Fitting a minibinder to a glycine reductase complex protein

How can a small protein grip a surface that mixes acids, bases and greasy patches? Charged groups give up favorable contacts with water when they are buried, so a binder has to supply partners for them while also matching the shape of the nonpolar parts. That is the problem posed by this site, a stretch of helices and loops on a glycine reductase complex protein from Vescimonas. Every structure and binding effect described here is inferred by computation, and none is an experimental observation.

The target, possibly one domain of the full protein: MYLIVTNNPMAAKEFAGQGEVRLYPEDTYREILVRARDLVYIGHRLCNHPLYGSLRPHETPYRTVVLSDRPQTPDEEECLIMSEAITRIDTFTPPDRAKMPQRILEDYQMIDCSLVRNTFAF

The starting binder, 64 residues with three helices: SEAERIARAMEGIHEYLAEHFDLSEEDIDLVVEYLREHENLEDFDPEDLTAREVRFILKQARRR

Backbone model:
């Protein structure tokens, strides 16, 4: 079972059977990464890469991070993946959801789901 | 075709990994397959890969 941290309501619905979903629909992409980073820092294992599971940086407002459901000894490499990902996205202007048509937002939600879905395929 | 564009992208990533990382052919194949499953390969630039990211990918691919 997994711990899933997301701002994407479509992912929260689709992946509810995979574990605990923590949906923060008001969070930015960056705020989701910060939440996931803090969980990795206390020992949750990172199951998907926070940047390579989405479109090119700054275009999508949505992100879903999949973690182990239980913390272990924190993994230094995964901690660095999270900190470096946040540093990298800070070099871009974040997307403004208020300026996006609902259809475009839904397209980004669908794309996020499609990229995350393969995390569970075994 | 889309299939041809994806195959070309996979071949390019394979060549990049072979050239820039000290990996076995088996490990390169694992990384390429992971990327095919988790990225949009037509928009993927293998120069964005770091050694840390390659290690993470191999760890995930081996967990099956």
């Amino acid at each position: 079972m997994y711990l899933i941290v997301t701002n994407n309501p479509m992912a929260a619905k689709e992946f509810a059977g995979q574990g605990e979903v923590r949906l923060y629909p008001e969070d930015t992409y960056r705020e989701i990464l910060v939440r996931a980073r803090d969980l990795v820092y206390i020992g949750h294992r990172l199951c998907n890469h926070p940047l390579y599971g989405s479109l090119r940086p700054h275009e999508t407002p949505y992100r879903t991070v999949v973690l182990s459901d239980r913390p272990q000894t924190p993994d230094e490499e995964e901690c660095l993946i999270m900190s470096e990902a946040i540093t990298r996205i800070d070099t871009f202007t974040p997307p403004d959801r208020a300026k996006m048509p609902q259809r475009i937002l839904e397209d980004y939600q669908m794309i996020d789901c499609s990229l995350v879905r393969n995390t569970f395929a075994f | 075709s889309e299939a041809e564009r994806i195959a070309r992208a996979m071949e390019g990533i394979h060549e990049y990994l072979a050239e820039h990382f000290d990996l076995s052919e088996e490990d390169i194949d694992l990384v390429v397959e992971y990327l095919r499953e988790h990225e949009n390969l037509e928009d993927f630039d293998p120069e964005d890969l770091t050694a840390r990211e390659v290690r993470f990918i191999l760890k995930q691919a081996r967990r099956r």

Each variant is compared with the parent, the best design up to that point. Mutations are always in the binder.

Problem: What does R to W at position 52, in helix 3, do?

Solution: It is computed to be strongly unfavorable. The parent's arginine forms salt bridges with target E77 and E84 while lying against target L80 and I81. With tryptophan, no reliable bound arrangement emerges. A bulky, neutral ring probably cannot stand in for a side chain that combines a greasy stem with a charged tip.

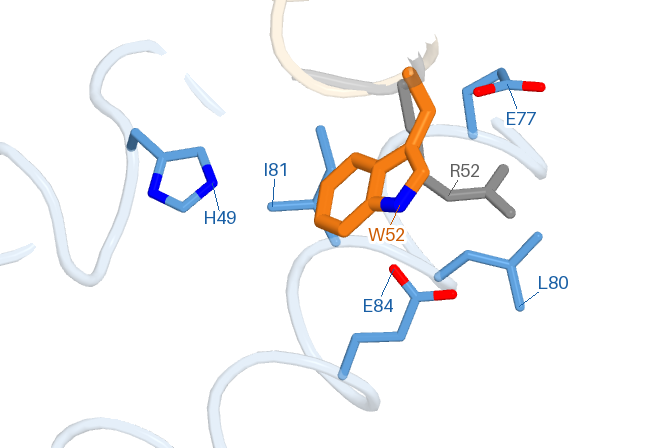
R to W at position 52, laid onto the parent's pose near target E77, L80, I81 and E84, with the old side chain gray, the new one orange and target residues blue. These views use one predicted model apiece and draw its polar contacts as dashes; the text follows the consensus of the predictions, so the two can differ.

Problem: How does Q to L at position 60, also in helix 3, fare?

Solution: The modelled interface improves, and this variant becomes the parent. Glutamine made a hydrogen bond to the backbone of target L46, whereas leucine rests against target C47 and N48. Nonpolar packing seems to suit this loop better. Binder R64 also gains a hydrogen bond to the backbone of target N118.

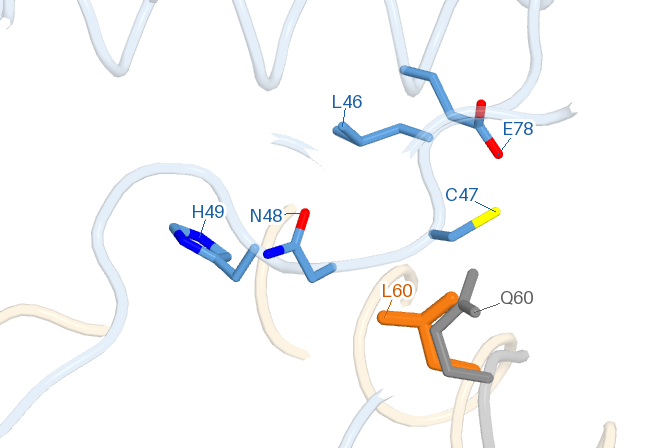
Q to L at position 60, beside target L46, C47 and N48.

Problem: What follows from D to E at position 43, in the loop between helices 2 and 3?

Solution: Predicted binding is about the same, so the parent stays. Aspartate had no lasting contact with the target. The longer glutamate approaches the like charge of target E59, and binder R64 loses its new hydrogen bond, neither at an evident cost.

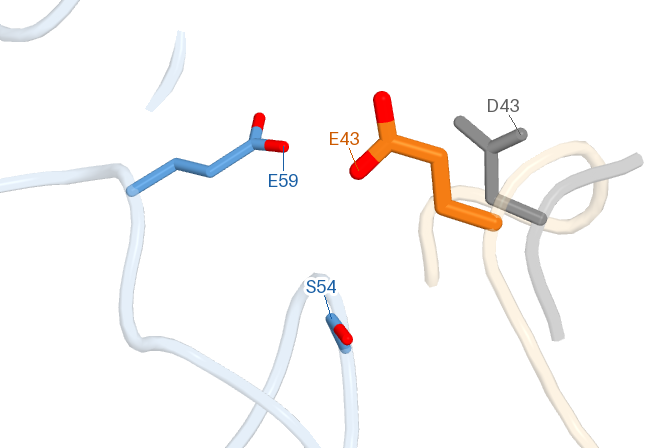
D to E at position 43, with target S54 and E59.

Problem: And E to R at position 2, in helix 1?

Solution: The computed effect is neutral, and the mutation is dropped. Neither side chain settles against the target, which likely explains why reversing the charge matters so little. The hydrogen bond from binder R64 vanishes again, suggesting that it is dispensable.

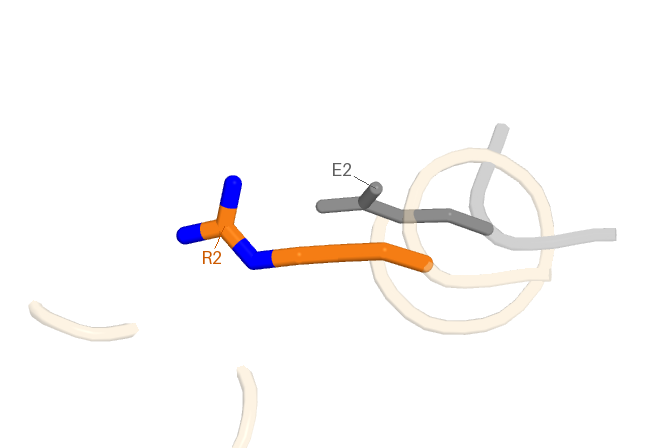
E to R at position 2, with no target residue near enough to draw.

Problem: What happens with K to Y at position 59, in helix 3?

Solution: The modelled interface deteriorates sharply. Lysine paired with target D75 and E78, and the tyrosine variant cannot be placed on the target with confidence. A neutral aromatic ring presumably leaves those acids without a counter-charge.

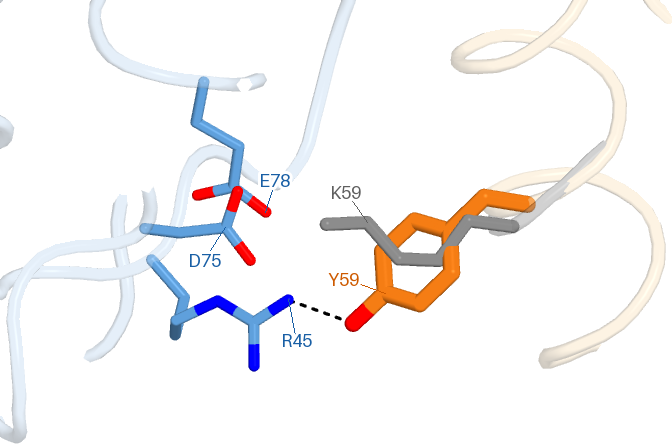
K to Y at position 59, near target R45, D75 and E78.

Problem: What comes of combining Y to R at position 34, E to R at position 39, D to Y at position 43 and R to H at position 64?

Solution: The set is computed to be unfavorable. In the parent, Y34 of helix 2 grazes target N48 and H49. Among the binder's loop residues, E39 leans on target Y52 and hydrogen-bonds to the backbone of target G53, D43 is unengaged, and R64 bonds to the backbone of target N118. The variant's placement is too uncertain to read new contacts, and no single mutation can be blamed.

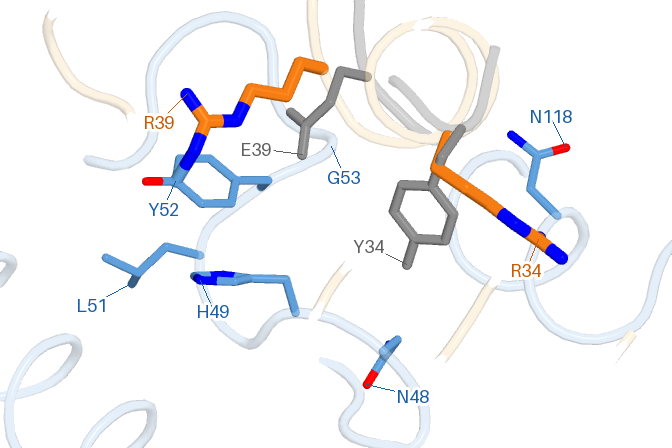
E to R at position 39 and Y to R at position 34, with target N48, H49, Y52 and G53.

Problem: Where does R to S at position 52 lead?

Solution: Predicted binding falls a long way. Serine is short and uncharged, ill equipped to bridge target E77 and E84 or cover target L80 and I81 as arginine does, and no dependable bound structure appears. Excess bulk therefore cannot be the whole story at this position.

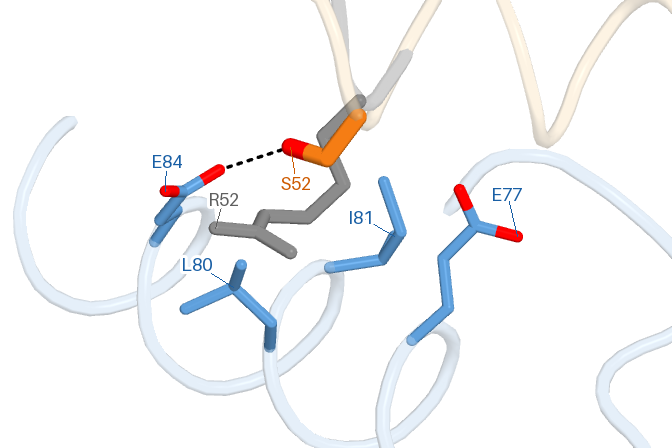
R to S at position 52, facing target E77, L80, I81 and E84.

Problem: What is the joint effect of E to T at position 39, D to E at position 48, E to D at position 53 and K to R at position 59?

Solution: Together they are computed to be favorable, and all four pass into the new parent. In helix 3, binder D53 keeps the glutamate's hydrogen bond and packing with target H49 and adds a salt bridge to target R88. Binder R59 still pairs with target D75 and E78, though it sits near the positive target R45.

In the loop, binder T39 gives up the glutamate's firmer hold and only brushes target Y52, G53 and L115, while binder E48 skims target R88 as aspartate did. The new salt bridge is a plausible source of the gain, but this variant cannot separate the contributions.

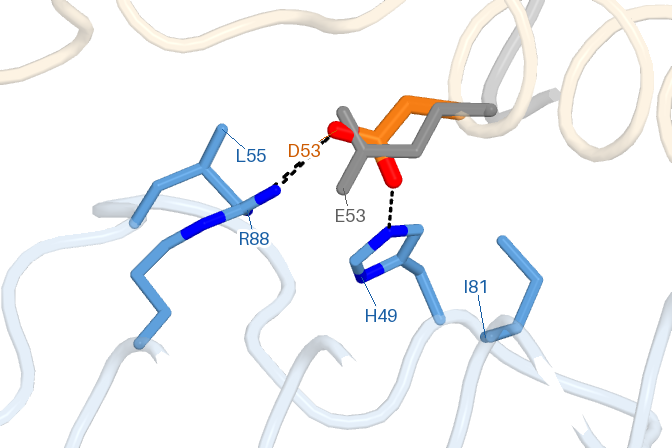
E to D at position 53, with target H49, L55, I81 and R88.

Problem: How does the design respond to D to F at position 53?

Solution: The modelled interface deteriorates. Phenylalanine lies against target H49 and G53 but cannot reproduce aspartate's hydrogen bond to H49 or its salt bridge to target R88. Nearby, binder F56 loses contact with target E78, and binder L60 with target N48. This spot appears to value polar partnership over added nonpolar surface.

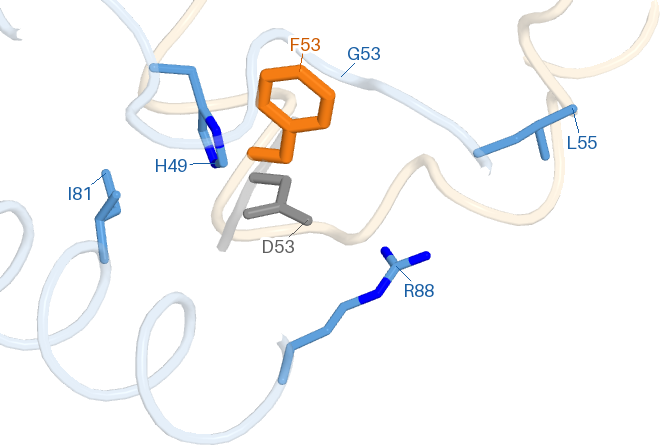
D to F at position 53, beside target H49, G53 and R88.

Problem: What about H to R at position 38, in helix 2?

Solution: This mutation is computed to be unfavorable. Both side chains sit against target N118 and hydrogen-bond to its backbone. Neighboring binder E37 stops packing against N118, but that small difference does not clearly explain the result.

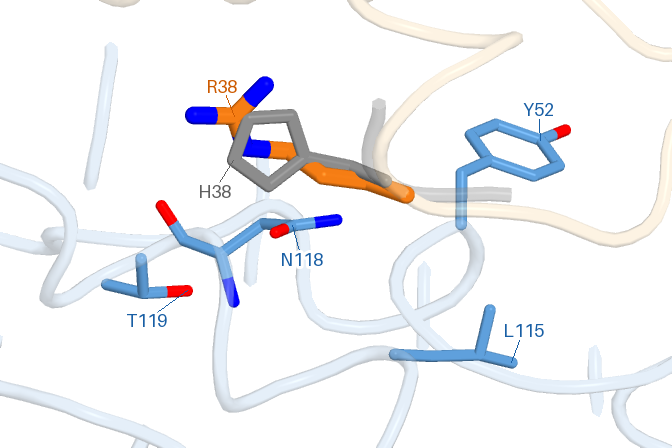
H to R at position 38, near target L115, N118 and T119.

Problem: What does R to K at position 59 do to the current parent?

Solution: Predicted binding hardly moves, and arginine stays. Lysine keeps the salt bridges to target D75 and E78 and avoids the close approach to target R45. Either positive side chain seems to serve, so arginine here is unlikely to account for the earlier joint gain.

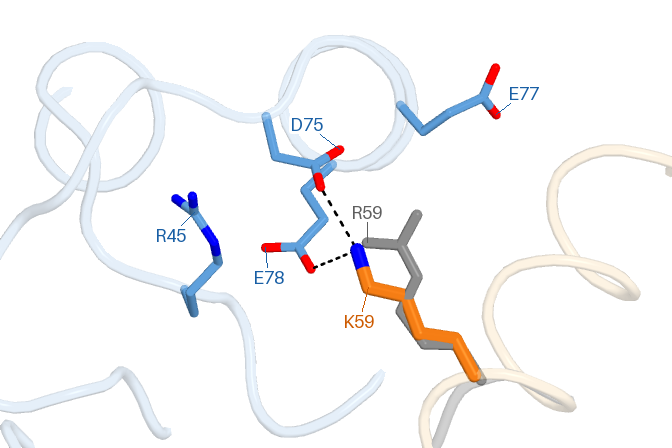
R to K at position 59, with target R45, D75 and E78.

Problem: How does D to G at position 43 turn out?

Solution: The modelled interface improves, giving a new parent. Glycine makes only a glancing contact with target R56, where aspartate had no steady partner, and the larger changes lie elsewhere. Binder Y34 gains a hydrogen bond to the backbone of target H49, while binder L35 and H38 settle against target Y52 and G53, respectively. Binder E37 loses its packing with target N118, as does binder D53 with target H49.

Glycine permits backbone angles that are difficult for both aspartate and glutamate, so it may let the loop seat helix 2 more snugly.

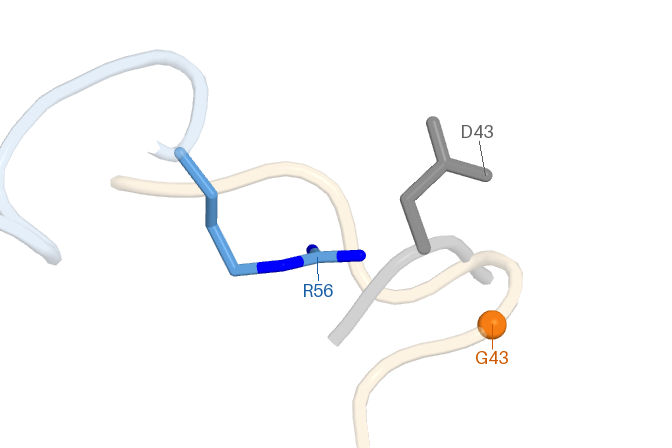
D to G at position 43, near target R56.

Problem: What is the effect of R to N at position 63, late in helix 3?

Solution: It is computed to be unfavorable. Arginine lightly touched target L46, and asparagine has no persistent contact. Binder D53 picks up packing with target Y52, but binder Y34 loses its hydrogen bond to the backbone of target H49. Asparagine is a poorer helix former, which may contribute, though the contacts leave the cause uncertain.

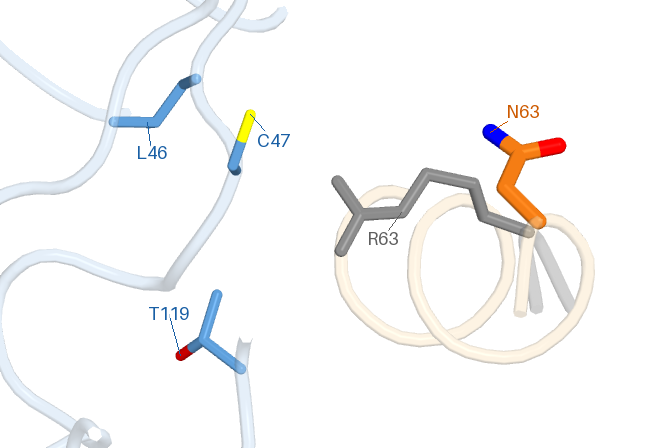
R to N at position 63, with target L46, C47 and T119.

Problem: What results from E to N at position 37, in helix 2?

Solution: The modelled interface is about as good as before, and the parent is retained. Both residues hydrogen-bond to target N118 through their own backbone, which probably makes the side chain secondary.

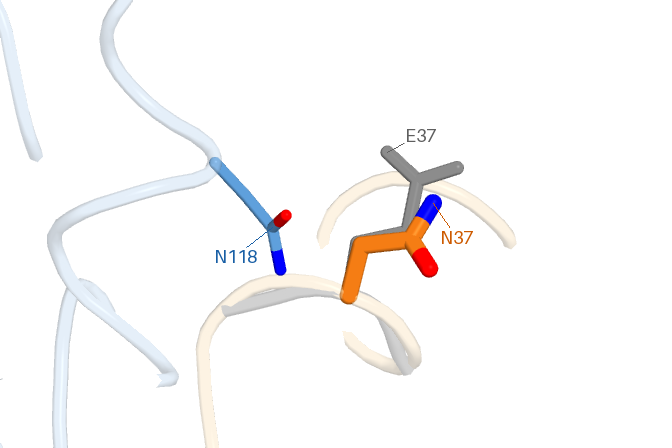
E to N at position 37, beside target N118.

Problem: How does R to I at position 52 compare?

Solution: Computed binding is far weaker. Isoleucine preserves the packing against target L80 and I81 but gives up the salt bridges to target E77 and E84. Helix 2 also loosens, with binder Y34, L35 and H38 losing their recently gained contacts. Covering the greasy patch alone seems insufficient.

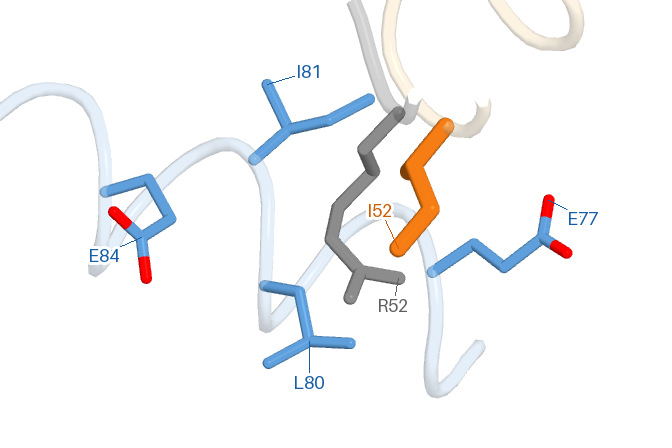
R to I at position 52, with target E77, L80, I81 and E84.

Problem: And R to N at position 52?

Solution: The modelled interface deteriorates badly. Asparagine only skims target E77, L80, I81 and E84, all of which arginine engaged. Binder R59 gains a salt bridge to target E77 and the backbone of binder E48 bonds to target R88, while binder Y34 loses its bond to target H49. Polarity without reach or charge appears to be a poor substitute.

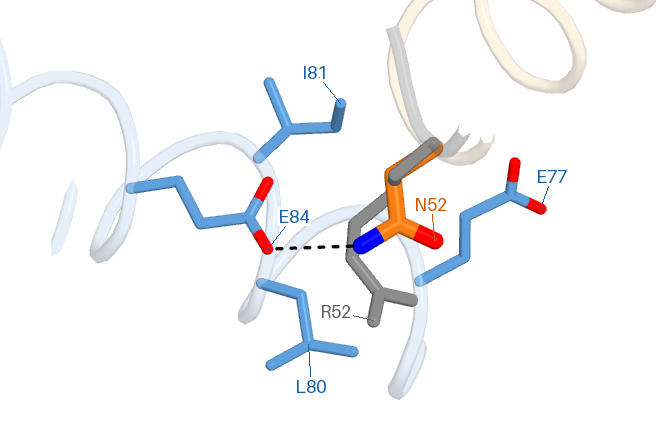
R to N at position 52, facing target E77, L80, I81 and E84.

The best design overall is the variant that introduced glycine at position 43. It carries T39, G43, E48, D53, R59 and L60, has a confidently modelled interface, and is predicted to bind far better than the starting binder.

Its sequence: SEAERIARAMEGIHEYLAEHFDLSEEDIDLVVEYLREHTNLEGFDPEELTARDVRFILRLARRR

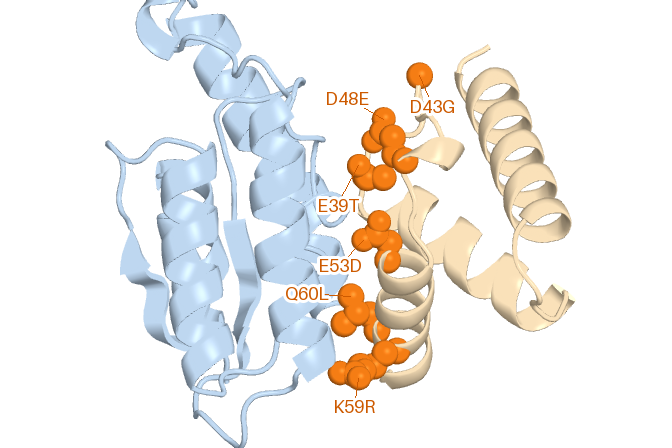
The whole final complex, with the target pale blue, the binder pale orange and side chains that differ from the start as orange spheres.

For this target, the predictions favor a helix 3 that pairs charges around a nonpolar center. Binder position 52 wants arginine, which reaches target E77 and E84 across L80 and I81, and position 59 wants lysine or arginine for target D75 and E78. An acid at binder position 53 suits target H49, with aspartate also engaging R88, and leucine at 60 suits target C47 and N48. Binder R55, paired with target E77, and binder F56, nestled among target L46, N48, H49, E78 and I81, round out this face, although neither was varied.

Beyond that helix, the models favor glycine at binder position 43, with helix 2 and the following loop lying along target Y52 through R56. They also favor keeping binder H38 and R63, while positions 2 and 37 look tolerant. The changes to avoid are neutral replacements for arginine at binder position 52, and aromatic rings in place of the charges at 53 and 59.